# Mutating a nanobody against an N-acetyltransferase domain-containing protein

The target was an N-acetyltransferase domain-containing protein from the Microgenomates group.

Target sequence, possibly one domain of the protein: MTSFESFKKQILDLLGELITEVNIKSKQPAKTSKGRKEQEKRFDELMKRADVQIFVAEEENRLLGVADLFILPLIRRGYYQGYLEDLVVTAGMRGKGIGSKLLSAIKTYCKDHNISVMKLNSGVYFPEAHRCYEKHGGVFTEKLFRFDL

Starting nanobody, numbered sequentially along the chain: QVQLQESGGGLVQAGGSLRLSCAASEHNFYNFLMGWFRQAPGKEREFVAAIDRVDGSTYYADSVKGRFTISRDNAKRTQYLQMSSLKPEDTAVYYCAASLSISNSVPPSEFDYWGQGTQVTVSS

Predicted complex (target, then binder):
């Protein structure tokens, strides 16, 4: 198995771990996620984009965390905005600074690529993640509205 | 995936200097650690130097400390190895390498991508 095939499998496993925890805590219907085959298709599509950057934390071939940053051009200001879709650290490795290292890497990437603002929405299900964002200068500024279509 | 291309190798007299460059192609995974390894004929590939792209921390093999300096230009996706006070023992093929993950360890197994190598020859 190539390093990239191993990473793909482990990223999807980490995201599945997160989905399971969210469903249990939120008591929302379990039908909100597509199956593994569709997730693999979305991953393959993502890897063809020029406006996505993936950040992984790995130790001895084991992924401990993952984040994905989407890059949005904003016409009105002439700059790029980053949107952090996922930031996940595997259970059992939380509280060890992995989330902070991933967030620091994302901020460094943004500075190096003239991305003036990075935003994220809810999808962070642990108070530790909120503290991590705040420690790195994150502030709450906006409400998120969801339309189920 | 990442493609790494070394340049700057060549022949130099002992005591001299060379600067190696390594350019990385664009790709979807962020490279946390970039580094250099070298391999002399009949020997195993050995670590030379590495730099963390996030915090700028540098790591050196004992054999090169004080003589070699690694640096980066993240905007150009390029890293540099400034080699000074070169010795015949520094003669080797030098390989650029990159890691996709955060790690404080520098064994070859921690690096996911490798360049093709550039020859450095230090004459007596």
């Amino acid at each position: 198995m190539t390093s990239f095939e191993s990473f793909k499998k482990q990223i999807l496993d980490l995201l599945g771990e997160l989905i399971t925890e969210v469903n249990i805590k939120s008591k929302q219907p379990a039908k909100t996620s597509k199956g593994r085959k569709e997730q693999e298709k979305r991953f393959d599509e993502l890897m063809k984009r020029a406006d996505v950057q993936i950040f992984v934390a790995e130790e001895e071939n084991r992924l401990l965390g993952v984040a994905d940053l989407f890059i949005l051009p904003l016409i009105r200001r002439g700059y790029y905005q980053g949107y952090l879709e996922d930031l996940v650290v595997t259970a059992g490795m939380r509280g060890k600074g992995i989330g902070s290292k991933l967030l620091s890497a994302i901020k460094t990437y943004c500075k190096d690529h003239n991305i003036s603002v990075m935003k994220l929405n809810s999808g962070v299900y642990f108070p530790e993640a909120h503290r991590c964002y705040e420690k790195h200068g994150g502030v709450f500024t906006e409400k998120l509205f969801r339309f189920d279509l | 995936q990442v493609q790494l291309q070394e340049s700057g190798g060549g022949l130099v007299q002992a005591g001299g200097s060379l600067r190696l460059s390594c350019a990385a192609s664009e790709h979807n995974f962020y490279n946390f650690l970039m580094g250099w390894f070298r391999q002399a004929p009949g020997k195993e590939r050995e670590f030379v130097a590495a730099i963390d792209r996030v915090d700028g921390s540098t790591y050196y093999a004992d054999s090169v400390k004080g003589r070699f300096t690694i640096s980066r230009d993240n905007a150009k996706r390029t890293q540099y190895l400034q080699m000074s006070s070169l010795k015949p023992e520094d003669t080797a093929v030098y390989y650029c390498a990159a890691s996709l993950s955060i790690s404080n360890s520098v064994p070859p197994s921690e690096f996911d991508y490798w360049g093709q190598g550039t020859q450095v020859t230090v004459s007596s």

All structures and changes in binding described here were predicted by computation, and none was measured.

## Round 1

F32W/L100H/S101K/E110D was computed to be strongly favorable and became the incumbent, the design on which further mutations were made. In the binder's CDR3, S101 had hydrogen-bonded to the backbone of target E58, whereas the longer lysine lay against target F7, V56 and E58. Neighboring I102 gained a backbone hydrogen bond with target V56, and H100 kept the leucine's contact with target F7.

Some packing was lost. Binder W32 only grazed target K101, where F32 had rested on target V56 and A105, and binder F29 also left V56. Binder D110 lost the glutamate's faint contact with target E60. Closer CDR3 packing may have outweighed these losses, but no single mutation could be credited.

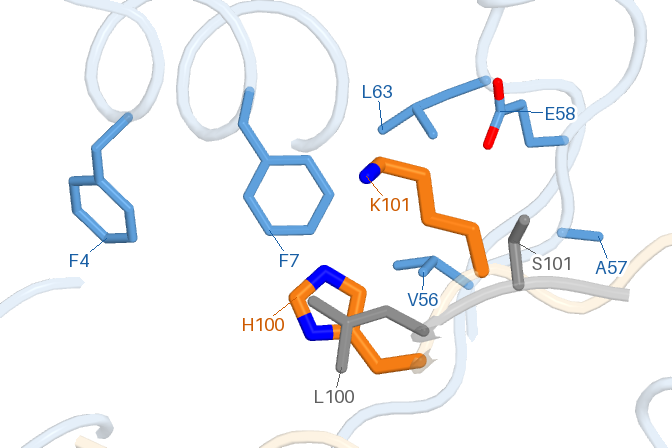
Binder S101K and L100H near target F7, V56 and E58, with old side chains in gray, new ones in orange and target residues in blue. In every panel, a dashed line is a polar contact in that particular model; the text follows the consensus of the predictions, so the two can differ.

## Round 2

Y30F/K101S/D112H ranked far worse than the incumbent and was discarded. The variant could not be placed reliably on the target. Binder Y30, which had packed against target Q53, F55, A105 and Y109, lost its hydroxyl, and binder K101 lost the long side chain that reached target F7, V56 and E58. Binder D112 had made no lasting contact. The three effects could not be separated.

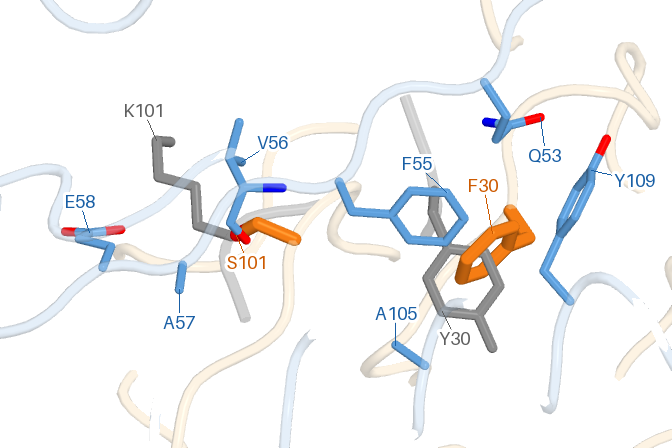
Binder Y30F and K101S, laid onto the earlier pose, near target F55, V56, E58 and Y109.

## Round 3

Predicted affinity was much lower with Y30W/V54P/I102F/S105G, and the incumbent stayed. No dependable complex emerged. Binder I102 had fitted against target V56, A57 and K101, and binder V54 against target S104 and A105, while binder S105 had no regular partner. Larger rings at the already packed positions 30 and 102 may have caused crowding, or proline may have distorted CDR2.

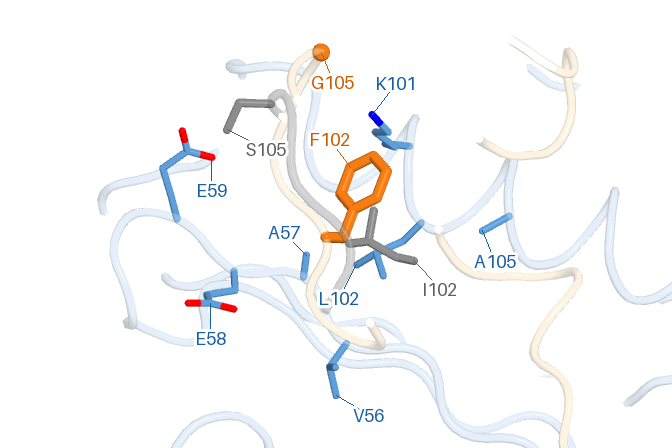
Binder I102F and S105G, overlaid on the earlier pose, with target V56, A57 and K101.

## Round 4

The calculation strongly disfavored E26S/N28Y/S103K and found no convincing binding mode. Binder N28 had touched target M47 and hydrogen-bonded to the backbone of target R49 and V52. Tyrosine cannot reproduce the geometry of that small amide, making N28Y a plausible cause. However, binder S103, whose backbone bonded to target K101, also changed, as did binder E26, which brushed target H113.

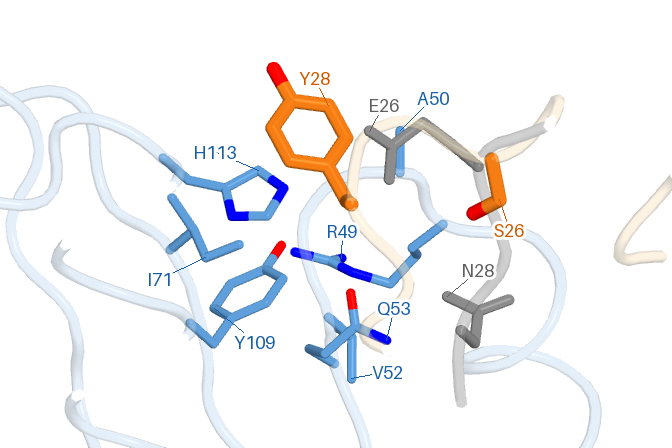
Binder N28Y and E26S, placed on the earlier pose, near target R49, V52 and H113.

## Round 5

N28T/Y30F/H100R ranked far below the incumbent, and its position on the target was uncertain. Threonine is small and polar, but it too lacks the amide of binder N28. Its role remained unproven, because the binder also lost the Y30 hydroxyl and exchanged the histidine beside target F7 for a long, charged arginine.

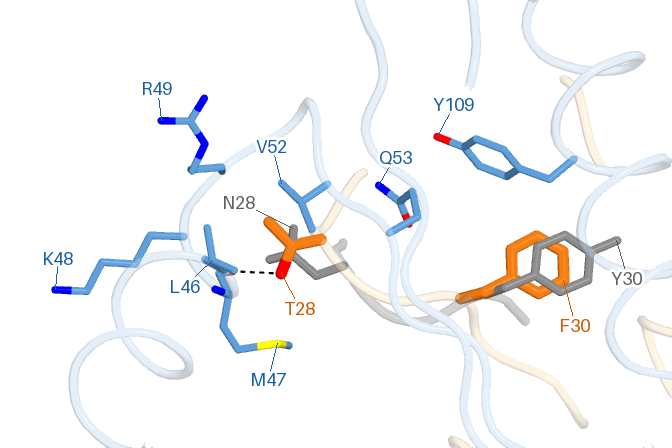
Binder N28T and Y30F with target M47, R49, V52 and Y109.

## Round 6

With Y30F/N31P/D112H the modelled interface improved, giving a new incumbent. The binder shifted on the target. Its F30 kept the contacts with target F55, A105 and Y109 and exchanged Q53 for T108, a largely nonpolar setting suited to a plain phenyl ring. Binder H112 reached target F7 and E58, where the aspartate had made no lasting contact. Binder P31, like the asparagine, had no steady partner but may have stiffened CDR1.

Elsewhere, binder W32 gained target A57 and L102, binder F29 gained target F4, and binder I102 lost its backbone bond to target V56. Since Y30F and D112H had also appeared in round 2, the different outcomes pointed to keeping binder K101, adding P31, or both.

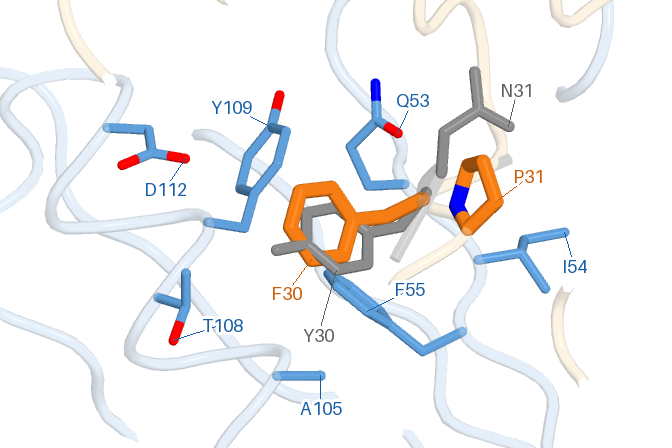
Binder Y30F and N31P near target F55, A105, T108 and Y109.

## Round 7

P107S raised predicted affinity and was carried forward. Neither proline nor serine made steady contact with the target, but binder S103 gained a hydrogen bond to target E59. Removing the proline's backbone constraint may have let CDR3 settle more favorably.

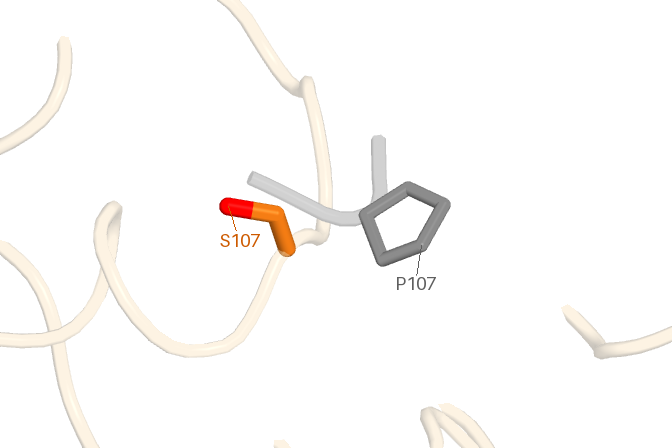
Binder P107S, with the old binder laid onto the new pose and no target residue close enough to draw.

## Round 8

V54S/D55Q/H112Y was computed to be highly unfavorable, with no reliable complex. Binder V54 had rested on target K101, S104 and A105, and serine offered that helix less nonpolar surface. Tyrosine may also have been too large to replace binder H112 against target F7 and E58. Binder D55 had no persistent contact to lose.

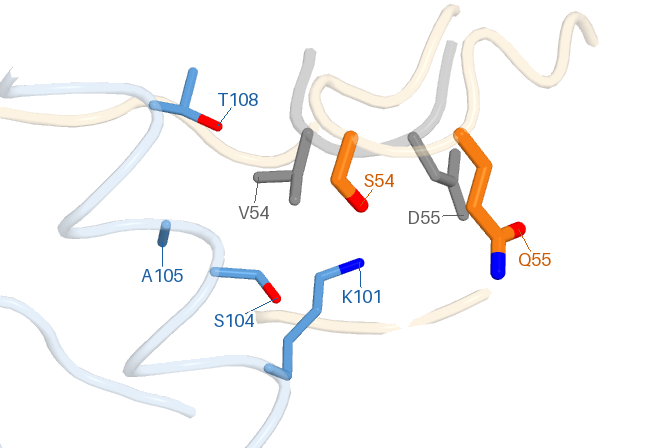
Binder V54S and D55Q, laid onto the earlier pose, beside target K101, S104 and A105.

## Round 9

N28F/D52L/I102V ranked much worse, and no orientation was predicted with confidence. The mutations removed the hydrogen-bonding amide of binder N28, eliminated the charge that paired binder D52 with target K101, and shortened binder I102, which had touched target A57, I98 and K101. Any of these could have been costly.

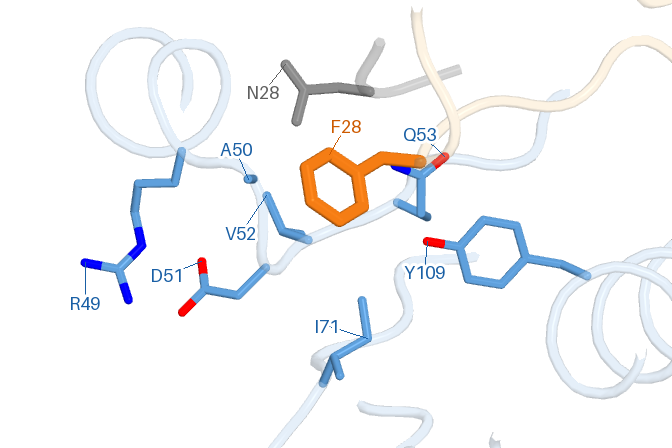
Binder N28F, overlaid on the earlier pose, near target R49, V52 and Q53.

## Round 10

W32F left predicted affinity about unchanged, so the incumbent kept its tryptophan. Phenylalanine preserved the packing against target V56, A57, K101 and A105 and lost only L102, while the backbone of binder N28 gained a hydrogen bond to target Q53. Either aromatic ring apparently filled this site adequately.

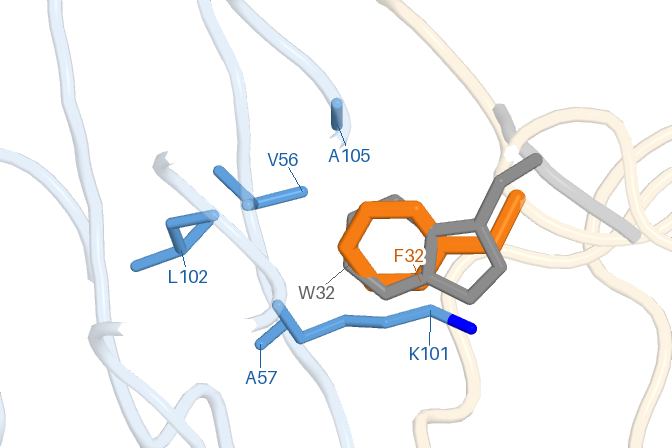
Binder W32F among target V56, A57, K101, L102 and A105.

## Round 11

The modelled interface deteriorated sharply with E26D/F30Y/I102T/S103Y. Binder Y30 kept target F55 and Y109 but lost A105 and T108. The smaller, polar T102 no longer packed against target I98 or K101, though its backbone bonded to the latter. Binder Y103 lay on target E59 without the serine's hydrogen bonds, and binder D26 lost a marginal contact with target Q53. Binder V54 also parted from target K101.

New interactions, including a salt bridge from binder K101 to target E58, evidently did not compensate. Reduced packing along the target helix was a likely explanation, although no mutation was isolated.

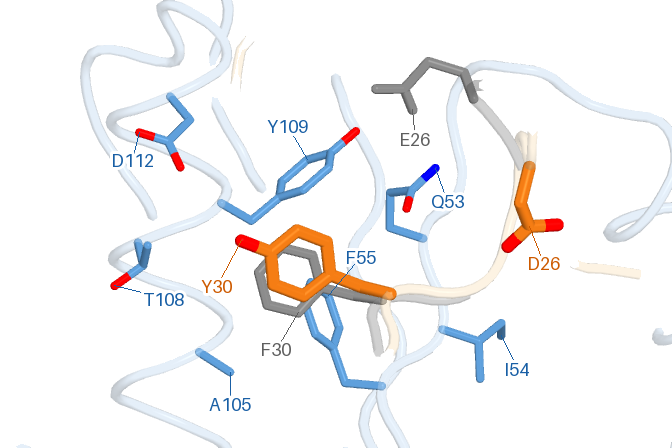
Binder F30Y and E26D with target Q53, F55, A105, T108 and Y109.

## Round 12

D55Y/I102Y/Y113E was heavily disfavored by the calculation and gave no trustworthy pose. Tyrosine may have fitted poorly where binder I102 had met target A57, I98 and K101. Binder D55 had no steady contact and binder Y113 only skimmed target F7, but sparse contacts did not rule out either mutation as a cause.

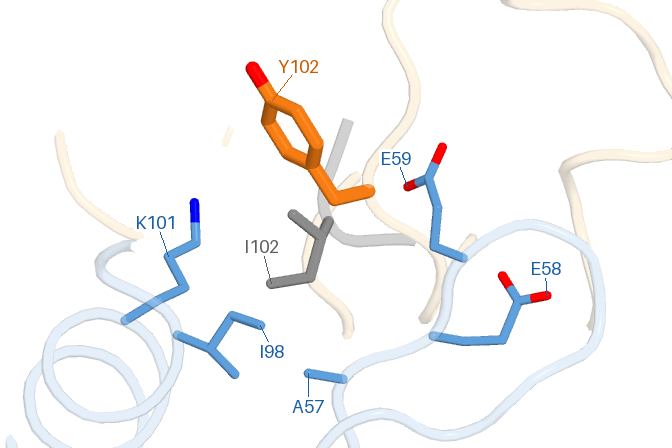
Binder I102Y, placed on the earlier pose, near target A57, I98 and K101.

## Round 13

For E26L/N28Y/D52E/V54E, predicted affinity was far lower, and the binding geometry was unresolved. The binder again lost its N28 amide. In addition, the acid paired with target K101 was lengthened, and a charge replaced the valine packed on the target helix. Binder E26 had only grazed target Q53, so the other three mutations offered the more evident explanations.

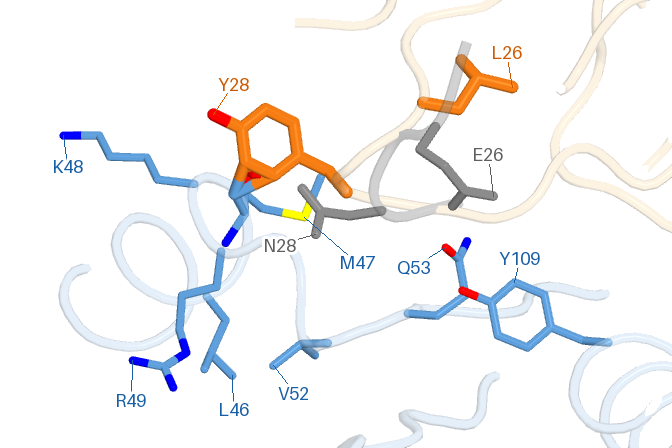
Binder N28Y and E26L with target M47, R49, V52 and Q53.

## Round 14

K101Y ranked far worse than the incumbent. By this stage binder K101 only brushed target E58, E59 and E60, whereas tyrosine packed against E58 and hydrogen-bonded to target N61. Binder N28 and W32 gained hydrogen bonds too. However, binder F30 lost target T108, W32 stopped packing on target V56, and the salt bridge from binder D52 to target K101 disappeared. The binder's lysine may have complemented the three glutamates electrostatically, an effect that needs no tight contact.

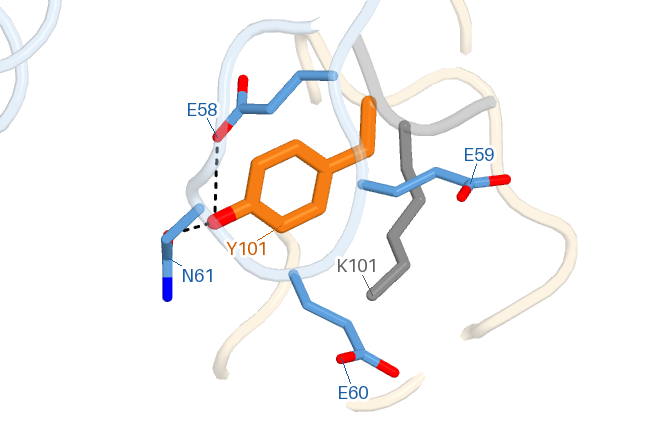
Binder K101Y beside target E58, E59, E60 and N61.

## Round 15

Y113I was computed to be strongly unfavorable. Locally, only a glancing contact with target F7 vanished, too little to explain the result. Farther away, binder F30 lost target T108, and binder D52 and V54 both lost target K101, although N28 and W32 gained the same hydrogen bonds as in round 14. The tyrosine may have supported CDR3 and thereby the seating of the whole binder.

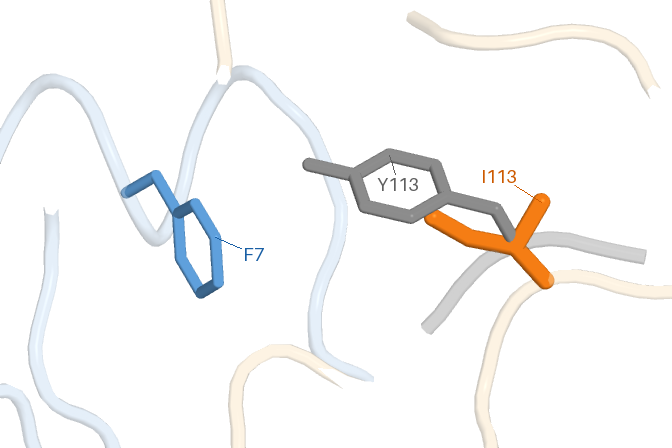
Binder Y113I near target F7.

## Round 16

H27Y/F30Y/D55T/I102R ranked much worse and yielded no credible complex. Arginine put a positive charge where binder I102 had packed beside target I98 and K101, a probable mismatch. F30Y restored the hydroxyl that had accompanied lost packing in round 11. Binder H27 had bonded to target Q53 only through its backbone and binder D55 had no steady partner, so their roles were unclear.

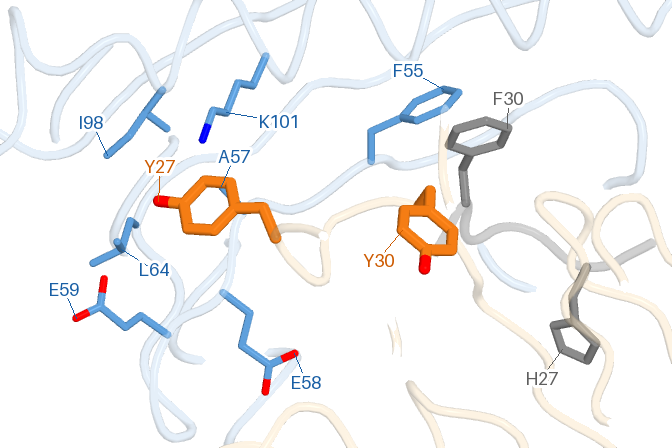
Binder F30Y and H27Y with target F55, A57, I98 and K101.

## Round 17

The calculation strongly disfavored H27Y/F30Y/D52Y, and the incumbent stood. The variant had no well-defined placement. Tyrosine could not replace the salt bridge from binder D52 to target K101, but the two CDR1 mutations, shared with round 16, might equally have been responsible.

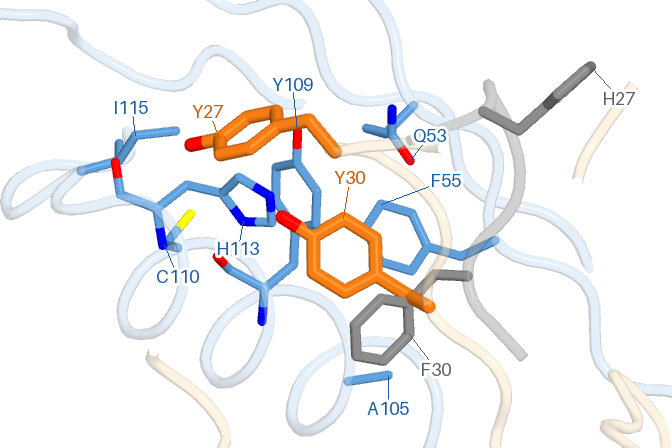
Binder F30Y and H27Y, laid onto the earlier pose, near target Q53, F55, A105 and Y109.

## The resulting design

The best design was the incumbent from round 7, carrying Y30F/N31P/F32W/L100H/S101K/P107S/E110D/D112H. It ranked far better than the starting nanobody, and its interface was predicted with confidence.

Final sequence: QVQLQESGGGLVQAGGSLRLSCAASEHNFFPWLMGWFRQAPGKEREFVAAIDRVDGSTYYADSVKGRFTISRDNAKRTQYLQMSSLKPEDTAVYYCAASHKISNSVSPSDFHYWGQGTQVTVSS

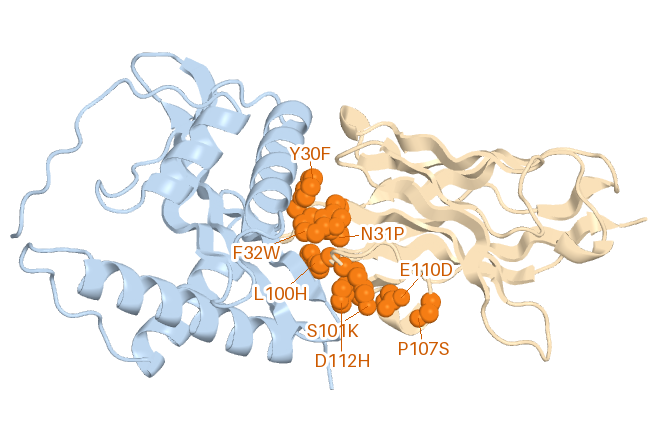
The final complex, with the target in pale blue, the binder in pale orange and side chains that differ from the start as orange spheres.

## What the predictions favored

The predictions favored a binder that paired its backbone with the target strand at I54 and E58 and packed against the flanking helices. In CDR1, this meant a small amide at N28 for the backbone of target R49 and V52, and a nonpolar ring at F29 for target F4, I11, M47 and I54. Binder F30 covered target F55, A105, T108 and Y109, though its advantage over tyrosine was never isolated. Either tryptophan or phenylalanine served at binder position 32.

In CDR2, the favored design had charged D52 and R53 opposite target K101 and D112, respectively, and compact, nonpolar V54 on the helix. In CDR3, it had aliphatic I102 against target A57, I98 and K101, the small hydroxyl side chain of S103 for target E59, and histidines at 100 and 112 beside target F7. Single mutations also supported binder K101, S107 and Y113, despite their scant direct contact.

The changes to avoid were K101Y and Y113I and, on the weaker evidence of combined mutations, replacements of binder N28, D52, V54 or I102. New hydrogen bonds elsewhere did not rescue predicted affinity in variants that loosened contact with the target helix around K101 and T108.